# Designing a minibinder against a BON domain-containing protein

The site posed a problem of mixed chemistry. Along a mostly helical surface, tyrosines, leucines and a methionine lay among glutamines, a serine and residues of both charges. A binder had to cover the nonpolar patches without depriving the polar groups between them of hydrogen bond partners.

The target was a BON domain-containing protein from a Planctomycetaceae bacterium, possibly a single domain of it: MDAPQILTPQAPAPQILTEAVMLAARQDDAEQLQRKISNQTSGRIRDLRVEKIDEYLVISGRTSTYYVKQLASQIAMEELTNCELQNTIEVM

The starting design was a minibinder of 84 residues: SRRVILDILMPKSDDAEALAKAVAAAVKAILEAKGFKVEIEHVGPDEDDPNAIQARLSVEAEEKDEAFLRKLYLSVLEYLESQQ

Backbone model:
């Protein structure tokens, strides 16, 4: 059996396309969680950001009560997959 | 069974430690009346937030009880918000 030539993929750069789709899906997941947290905390977290960085899901922002900060953590924990939660919301 | 931690946080104030102790005692009593084994592990300054007082409770619980404990925990935090 001769060693086959590596065929050019039918879709251009399938590895790059797969990475772009996976990155978009991960960003969309974080944006959906950010909207869910904002909605369920009634907009009480200023500068709310949800970002997935490596194995961490990082929540940041500012709020006036520990209740809202911990509520954000509970909402996020219901949707965690393969990552650890870091809640860096400042209470001021 | 498993060990469930309830970290009750509130802002520092002249009355915060006394309030934290009273809240911890009330939560412990409520949970013990329902049959849980509860320990108050810490009441005082929080190790991570220099502006917070922490009341930390440890509850021996089963997986089936986690929804109830979460609901109670959030209700306590909401009550403390109403006192600010």

All structures and outcomes here were computed rather than measured, and real binding may differ. The starting design could not be placed on the target with confidence. Each step edited the binder and was compared with the current lead, the best design up to that point.

## Step 1: E81I

The first edit replaced a glutamate in the binder's second helix with a branched, nonpolar isoleucine. With the starting pose uncertain, E81 had no known partner. The variant was predicted to bind more weakly and was dropped. Its pose was also uncertain, so no contact could explain the difference.

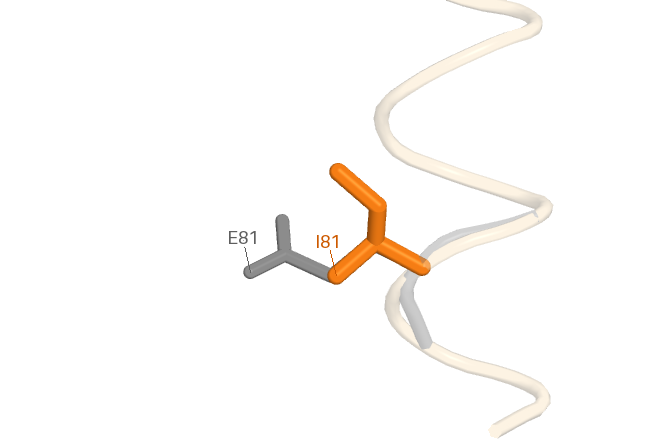
E81I, with the old binder laid onto the new pose and no target residue near enough to draw; close-ups show the old side chain in gray, the new one in orange and target residues in blue. Here and below, any dashes link polar atoms that lie close in one sampled model; the text follows the consensus of the predictions, so the two can differ.

## Step 2: E66K

This edit reversed a charge in the second helix, again at a position with no known partner. Predicted affinity was higher, and the variant became the current lead. The binder now took up a definite pose, although its K66 made no lasting contact with the target. A more suitable surface charge may have helped, but the contacts did not show how.

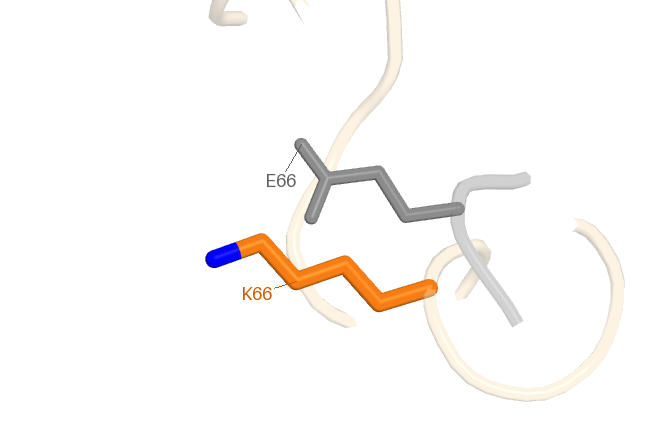
E66K, with no target residue close enough to be drawn.

## Step 3: Y73G/E78K/Q84M

In the second helix, binder Y73 had hydrogen-bonded to target Q70 and lain against target Q74, while binder E78 rested on target Y67. The binder's terminal Q84 only grazed target T65. The variant was predicted to bind much more weakly and was set aside.

No reliable pose remained. Glycine removed a contacting ring and tends to destabilize helices, and lysine reversed a charge at the interface, but the loss could not be assigned to any one edit.

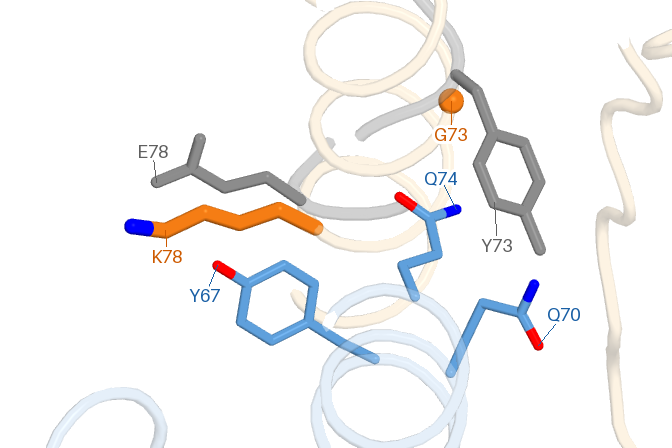
Y73G and E78K, shown with target Y67, Q70 and Q74.

## Step 4: Y73D

The same tyrosine, which touched target Q70 and Q74, was exchanged for a short, acidic aspartate. This design was predicted to bind more tightly and took over as the current lead.

Binder D73 hydrogen-bonded to both glutamines and packed against Q70. In the binder's first strand, D7 traded its backbone hydrogen bond to target Q70 for a side-chain bond and packing, while L9 lost its contacts with that residue. Binder D48, in a loop, came to rest against target Q86. Carboxylates readily accept hydrogen bonds from glutamine amides, which probably explained the gain in this pose.

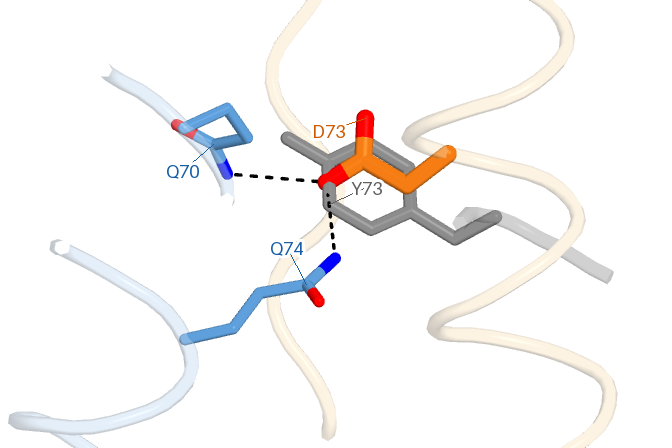
Y73D, shown with target Q70 and Q74.

## Step 5: E47K/K71S/D73Y

Neither binder E47, in a loop, nor binder K71, in the second helix, had a persistent target contact, whereas D73 bonded to target Q70 and Q74. Predicted affinity was lower, and the current lead stayed.

Binder K47 and S71 made no lasting contacts either. The restored tyrosine bonded to target Q70 and packed on Q74, and binder D7, L9 and D48 undid the changes of step 4. That reversal suggested that aspartate suited this setting better, although the other two edits may have contributed.

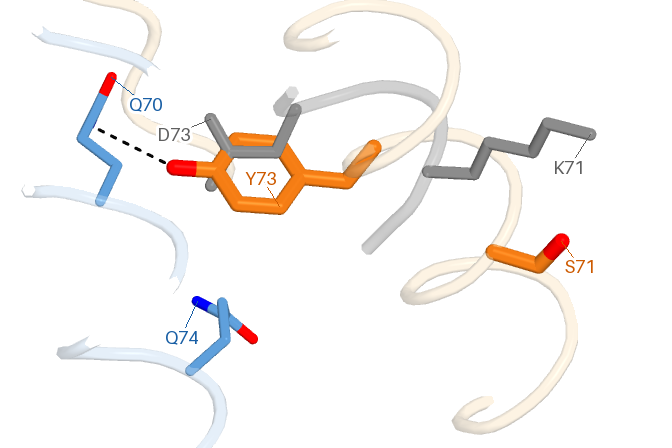
D73Y and K71S, shown with target Q70 and Q74.

## Step 6: D7S/D48R/D73R

Three binder aspartates were replaced together. D7 and D73 had both bonded to target Q70, D73 also to Q74, and D48 had touched target Q86. A large fall in predicted affinity ruled the variant out, and its pose became uncertain. Disruption of the hydrogen bonds around the glutamines was a plausible cause, as was the sharp shift toward positive charge.

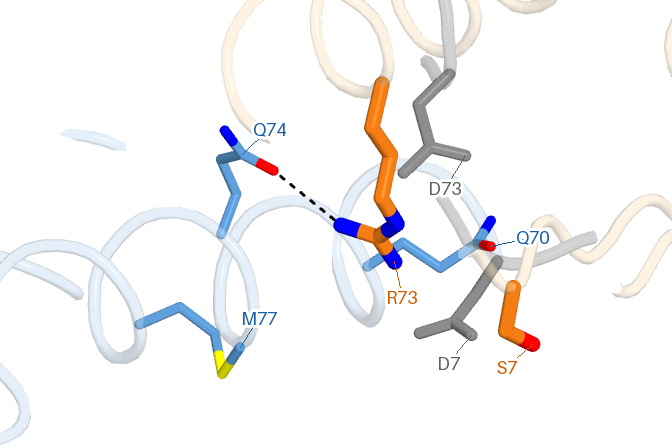
D73R and D7S, shown with target Q70, Q74 and M77.

## Step 7: D7Y/L74F/E78I

Binder D7 had bonded to target Q70, and binder E78 had leaned on target Y67. Binder L74, in the second helix, had nestled among target Y67, Q70, L71 and Q74. The variant was predicted to bind far more weakly and was discarded. It could not be placed reliably. The two new rings may have crowded the area around target Q70, but their effects could not be separated from that of the isoleucine.

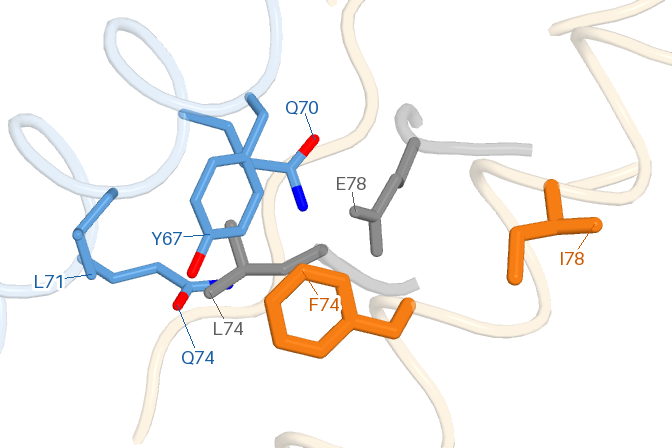
L74F and E78I, shown with target Y67, Q70, L71 and Q74.

## Step 8: E78I

Here the binder glutamate resting on target Y67 was changed to isoleucine alone. Predicted affinity was much lower, so the edit was not kept. The pose was lost too, which showed that this edit could have sufficed for the result of step 7. A nonpolar side chain beside a tyrosine is chemically reasonable, and the old contact did not explain so large a loss. This particular arrangement may have depended on the glutamate's charge or shape.

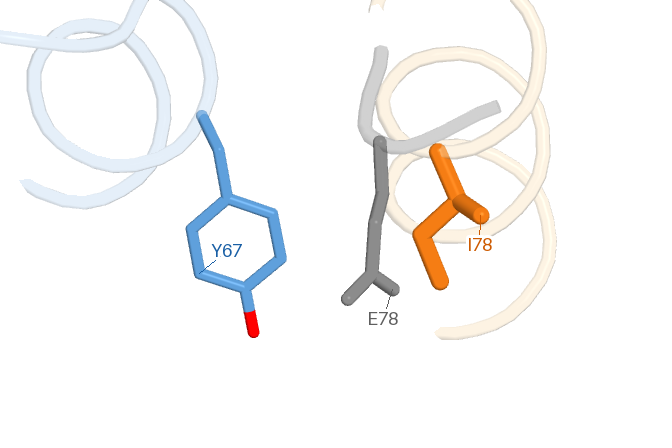
E78I beside target Y67, with the variant laid onto the earlier design's pose.

## Step 9: K66Y

The binder lysine introduced in step 2, still without a regular target partner, became tyrosine. The variant was predicted to bind much more weakly, and lysine was retained. No dependable pose was found. Since lysine had now outperformed both glutamate and tyrosine, its positive charge seemed useful even without a fixed contact.

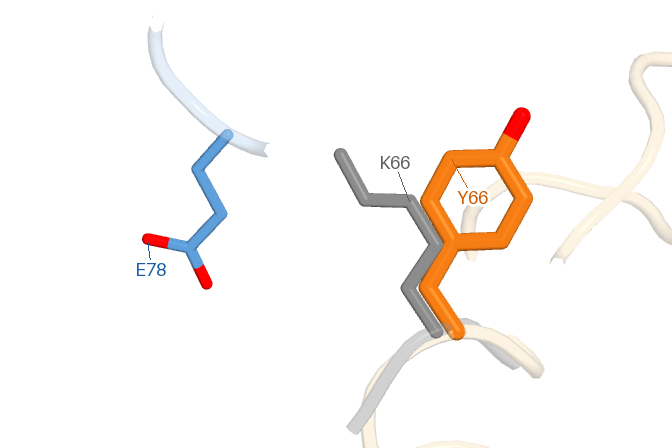
K66Y, shown with target E78.

## Step 10: M10L/V23I/K66F

Binder M10, in the first strand, had only brushed target Y66. Binder V23, in the first helix, and K66 had no stable target contacts. Predicted affinity dropped steeply, and the current lead was unchanged. The pose was again uncertain. Another aromatic ring in place of the lysine fitted the pattern of step 9, though the two conservative edits could also have altered the binder's packing.

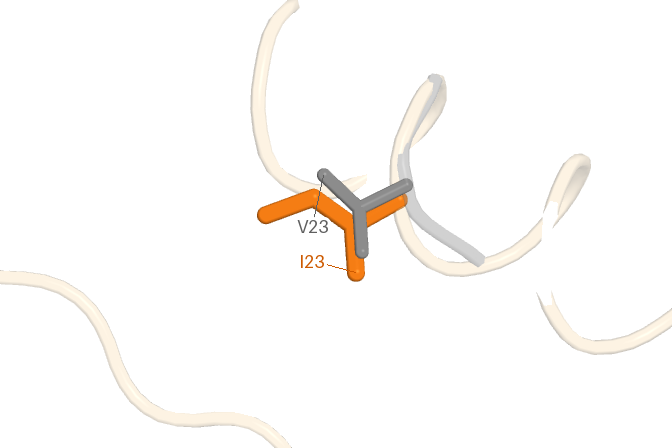
V23I, with the variant laid onto the earlier design's pose and no target residue near enough to draw.

## Step 11: D7N

Binder D7, which bonded to and packed against target Q70, was replaced by a neutral amide of similar size. The design was predicted to bind more weakly and was not carried forward.

Binder N7 kept both contacts, and binder L77 gained packing on target Y66. However, binder D73 stopped packing on target Q70, and D48 left target Q86. The charged aspartate may have been a stronger hydrogen bond acceptor, holding the surrounding contacts in place.

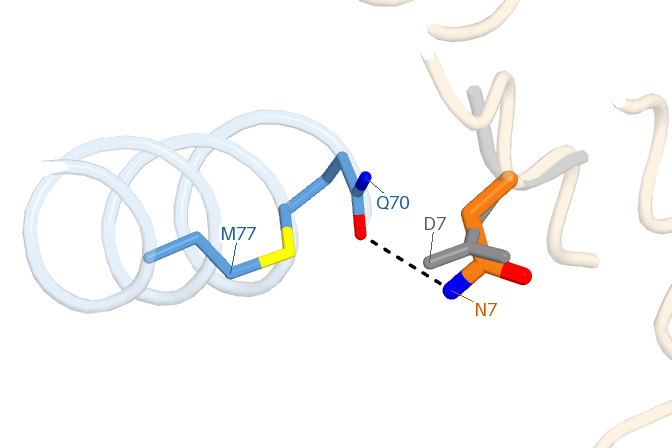
D7N, shown with target Q70 and M77.

## Step 12: E81F

In the current lead, binder E81 lay against target T65 and Y66 and hydrogen-bonded to the backbone of Y66. With phenylalanine in its place, predicted affinity was far lower, and the edit was rejected. The variant had no trustworthy pose. Phenylalanine could not supply that hydrogen bond, and, together with step 1, the result suggested that this position preferred glutamate to a nonpolar group.

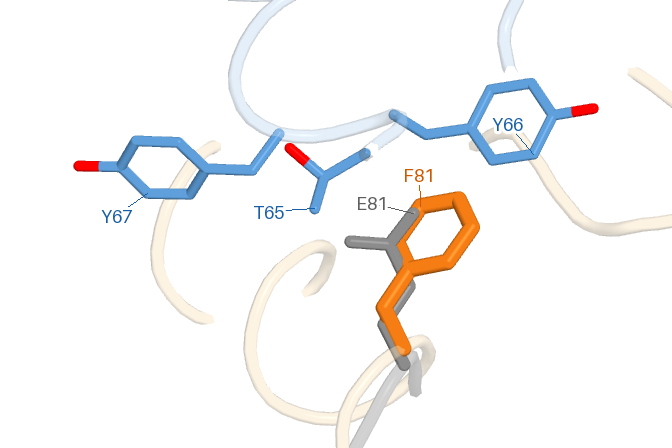
E81F near target T65, Y66 and Y67, with the variant laid onto the earlier design's pose.

## Step 13: L74Y

This edit put a tyrosine where the binder's leucine sat among target Y67, Q70, L71 and Q74. The variant was predicted to bind much more weakly, so leucine stayed. The pose became uncertain, as it had when phenylalanine was among the edits of step 7. The space probably accommodated leucine better than a larger, rigid ring.

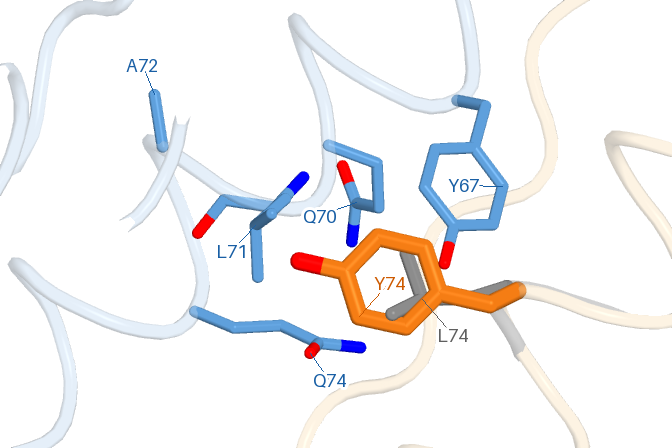
L74Y among target Y67, Q70, L71, A72 and Q74, with the variant laid onto the earlier design's pose.

## Step 14: R70S/D73Y/E78I

All three edits lay in the second helix. Binder R70 had formed a salt bridge with target E78, packed against it and Q74, and bonded to Q74 through its own backbone. Binder D73 had bonded to target Q70 and Q74, and binder E78 had touched target Y67. Predicted affinity was much higher, and this variant became the current lead.

The pose shifted. Binder S70 kept the backbone bond, added hydrogen bonds to the side chain and backbone of target Q74 and to target E78, and touched target M77. Binder Y73 lay across target S73, Q74 and M77, while I78 just reached target Y67. In the first strand, binder L6 met target M77, and L9 packed on target K69 and bonded through its backbone to Q70. Binder D7 and D48 lost their contacts with target Q70 and Q86, respectively.

D73Y and E78I had both appeared in weaker designs, so their value evidently depended on context. The small serine may have let the helix settle where the tyrosine could cover target M77, but R70S was never tried alone, and the gain belonged to the combination.

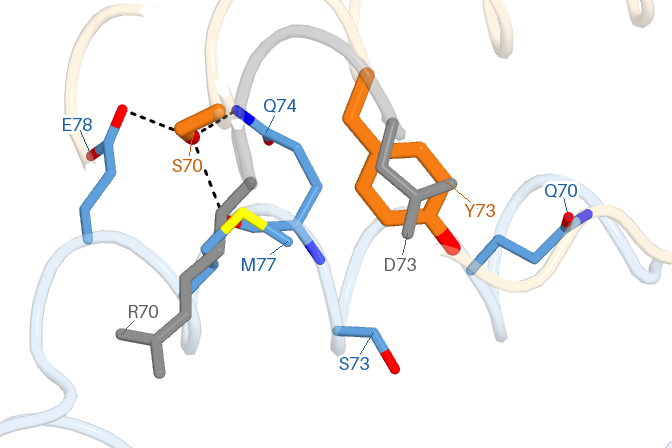
R70S and D73Y with target Q70, S73, Q74, M77 and E78, the old binder laid onto the new pose.

## Step 15: R2M/A22S/L80V

Binder R2, in the first strand, had hydrogen-bonded to target N82. Binder A22 and L80, in the first and second helices, had no consistent target contacts. The variant was predicted to bind more tightly, and all three edits were carried forward.

None of the new side chains held a contact with the target. Elsewhere, binder K66 packed on target E78, while binder Y73 and the backbone of D7 bonded to target Q70. Binder L6 and S70 left target M77, and L9 lost its backbone bond to Q70. The benefit was probably indirect, through small adjustments in how the binder sat, and could not be traced to one edit.

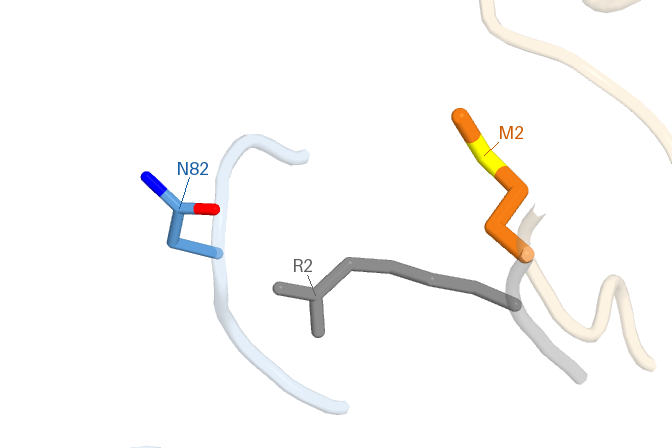
R2M, shown with target N82.

## Step 16: I5Y/D49L/E81R

Binder I5, in the first strand, had lightly touched target M77. Binder D49, in a loop, had bonded to and packed against target Y66, and binder E81 had rested on target Y67. Predicted affinity was lower, and the edits were left behind.

Binder Y5 still only skimmed target M77, and R81 stayed on target Y67. Binder L49 packed on target Y66 and K69 but could not form the hydrogen bond. Binder L6 regained target M77, while K66 left target E78. The added packing may not have repaid the lost bond and the removal of two acidic groups, though no edit was isolated.

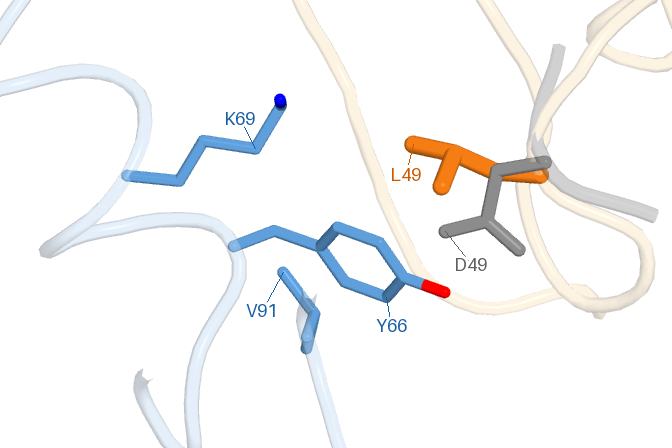
D49L, shown with target Y66, K69 and V91.

## The final design

The design from step 15 was the best overall: SMRVILDILMPKSDDAEALAKSVAAAVKAILEAKGFKVEIEHVGPDEDDPNAIQARLSVEAEEKDKAFLSKLYLSVLIYVESQQ

It differed from the start by R2M/A22S/E66K/R70S/E78I/L80V, with binder position 73 back at its original tyrosine. It was predicted to bind far more tightly than the starting design, and its interface was modelled with confidence.

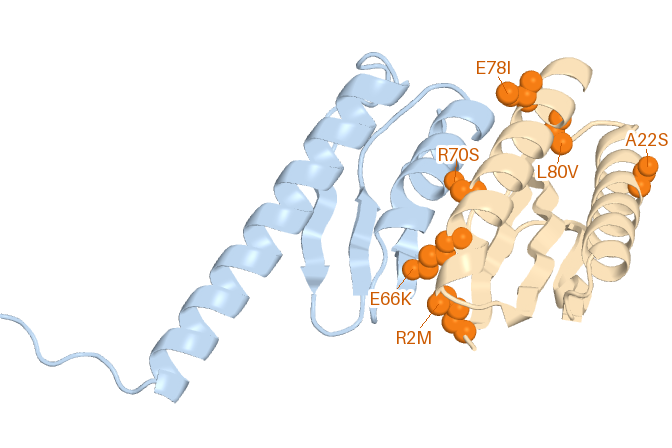
The final complex, with the target in pale blue, the binder in pale orange and side chains that differ from the start as orange spheres.

## What this target wanted from a binder

The predictions favored hydrogen bond partners for target Q70 and Q74, surrounded by packing on the tyrosines and methionine. The binder's second helix carried much of this. Its small, polar S70 bonded to target Q74, and its aromatic Y73 bonded to target Q70 while covering S73, Q74 and M77. Binder L74 lay against target Q74, and L77, I78 and E81 gathered around target Y67. Lysine was preferred at binder position 66, where it ultimately packed on target E78 and bonded to the backbone of target L80.

The first strand and neighboring residues completed the interface. Binder V4 touched target M77, the backbone of D7 bonded to target Q70, and L9 spanned target Y66, K69 and Q70. Binder P11, D49 and A52 surrounded target Y66, with the aspartate adding a hydrogen bond.

The predictions disfavored aromatic rings at binder positions 66 and 74, nonpolar replacements for E81, and asparagine in place of D7, although the single edits showing this all preceded the shift in pose. They also warned against treating positions as independent. With arginine at binder position 70, aspartate at 73 and glutamate at 78 were favored, whereas serine, tyrosine and isoleucine at those positions were predicted to bind much more tightly as a set.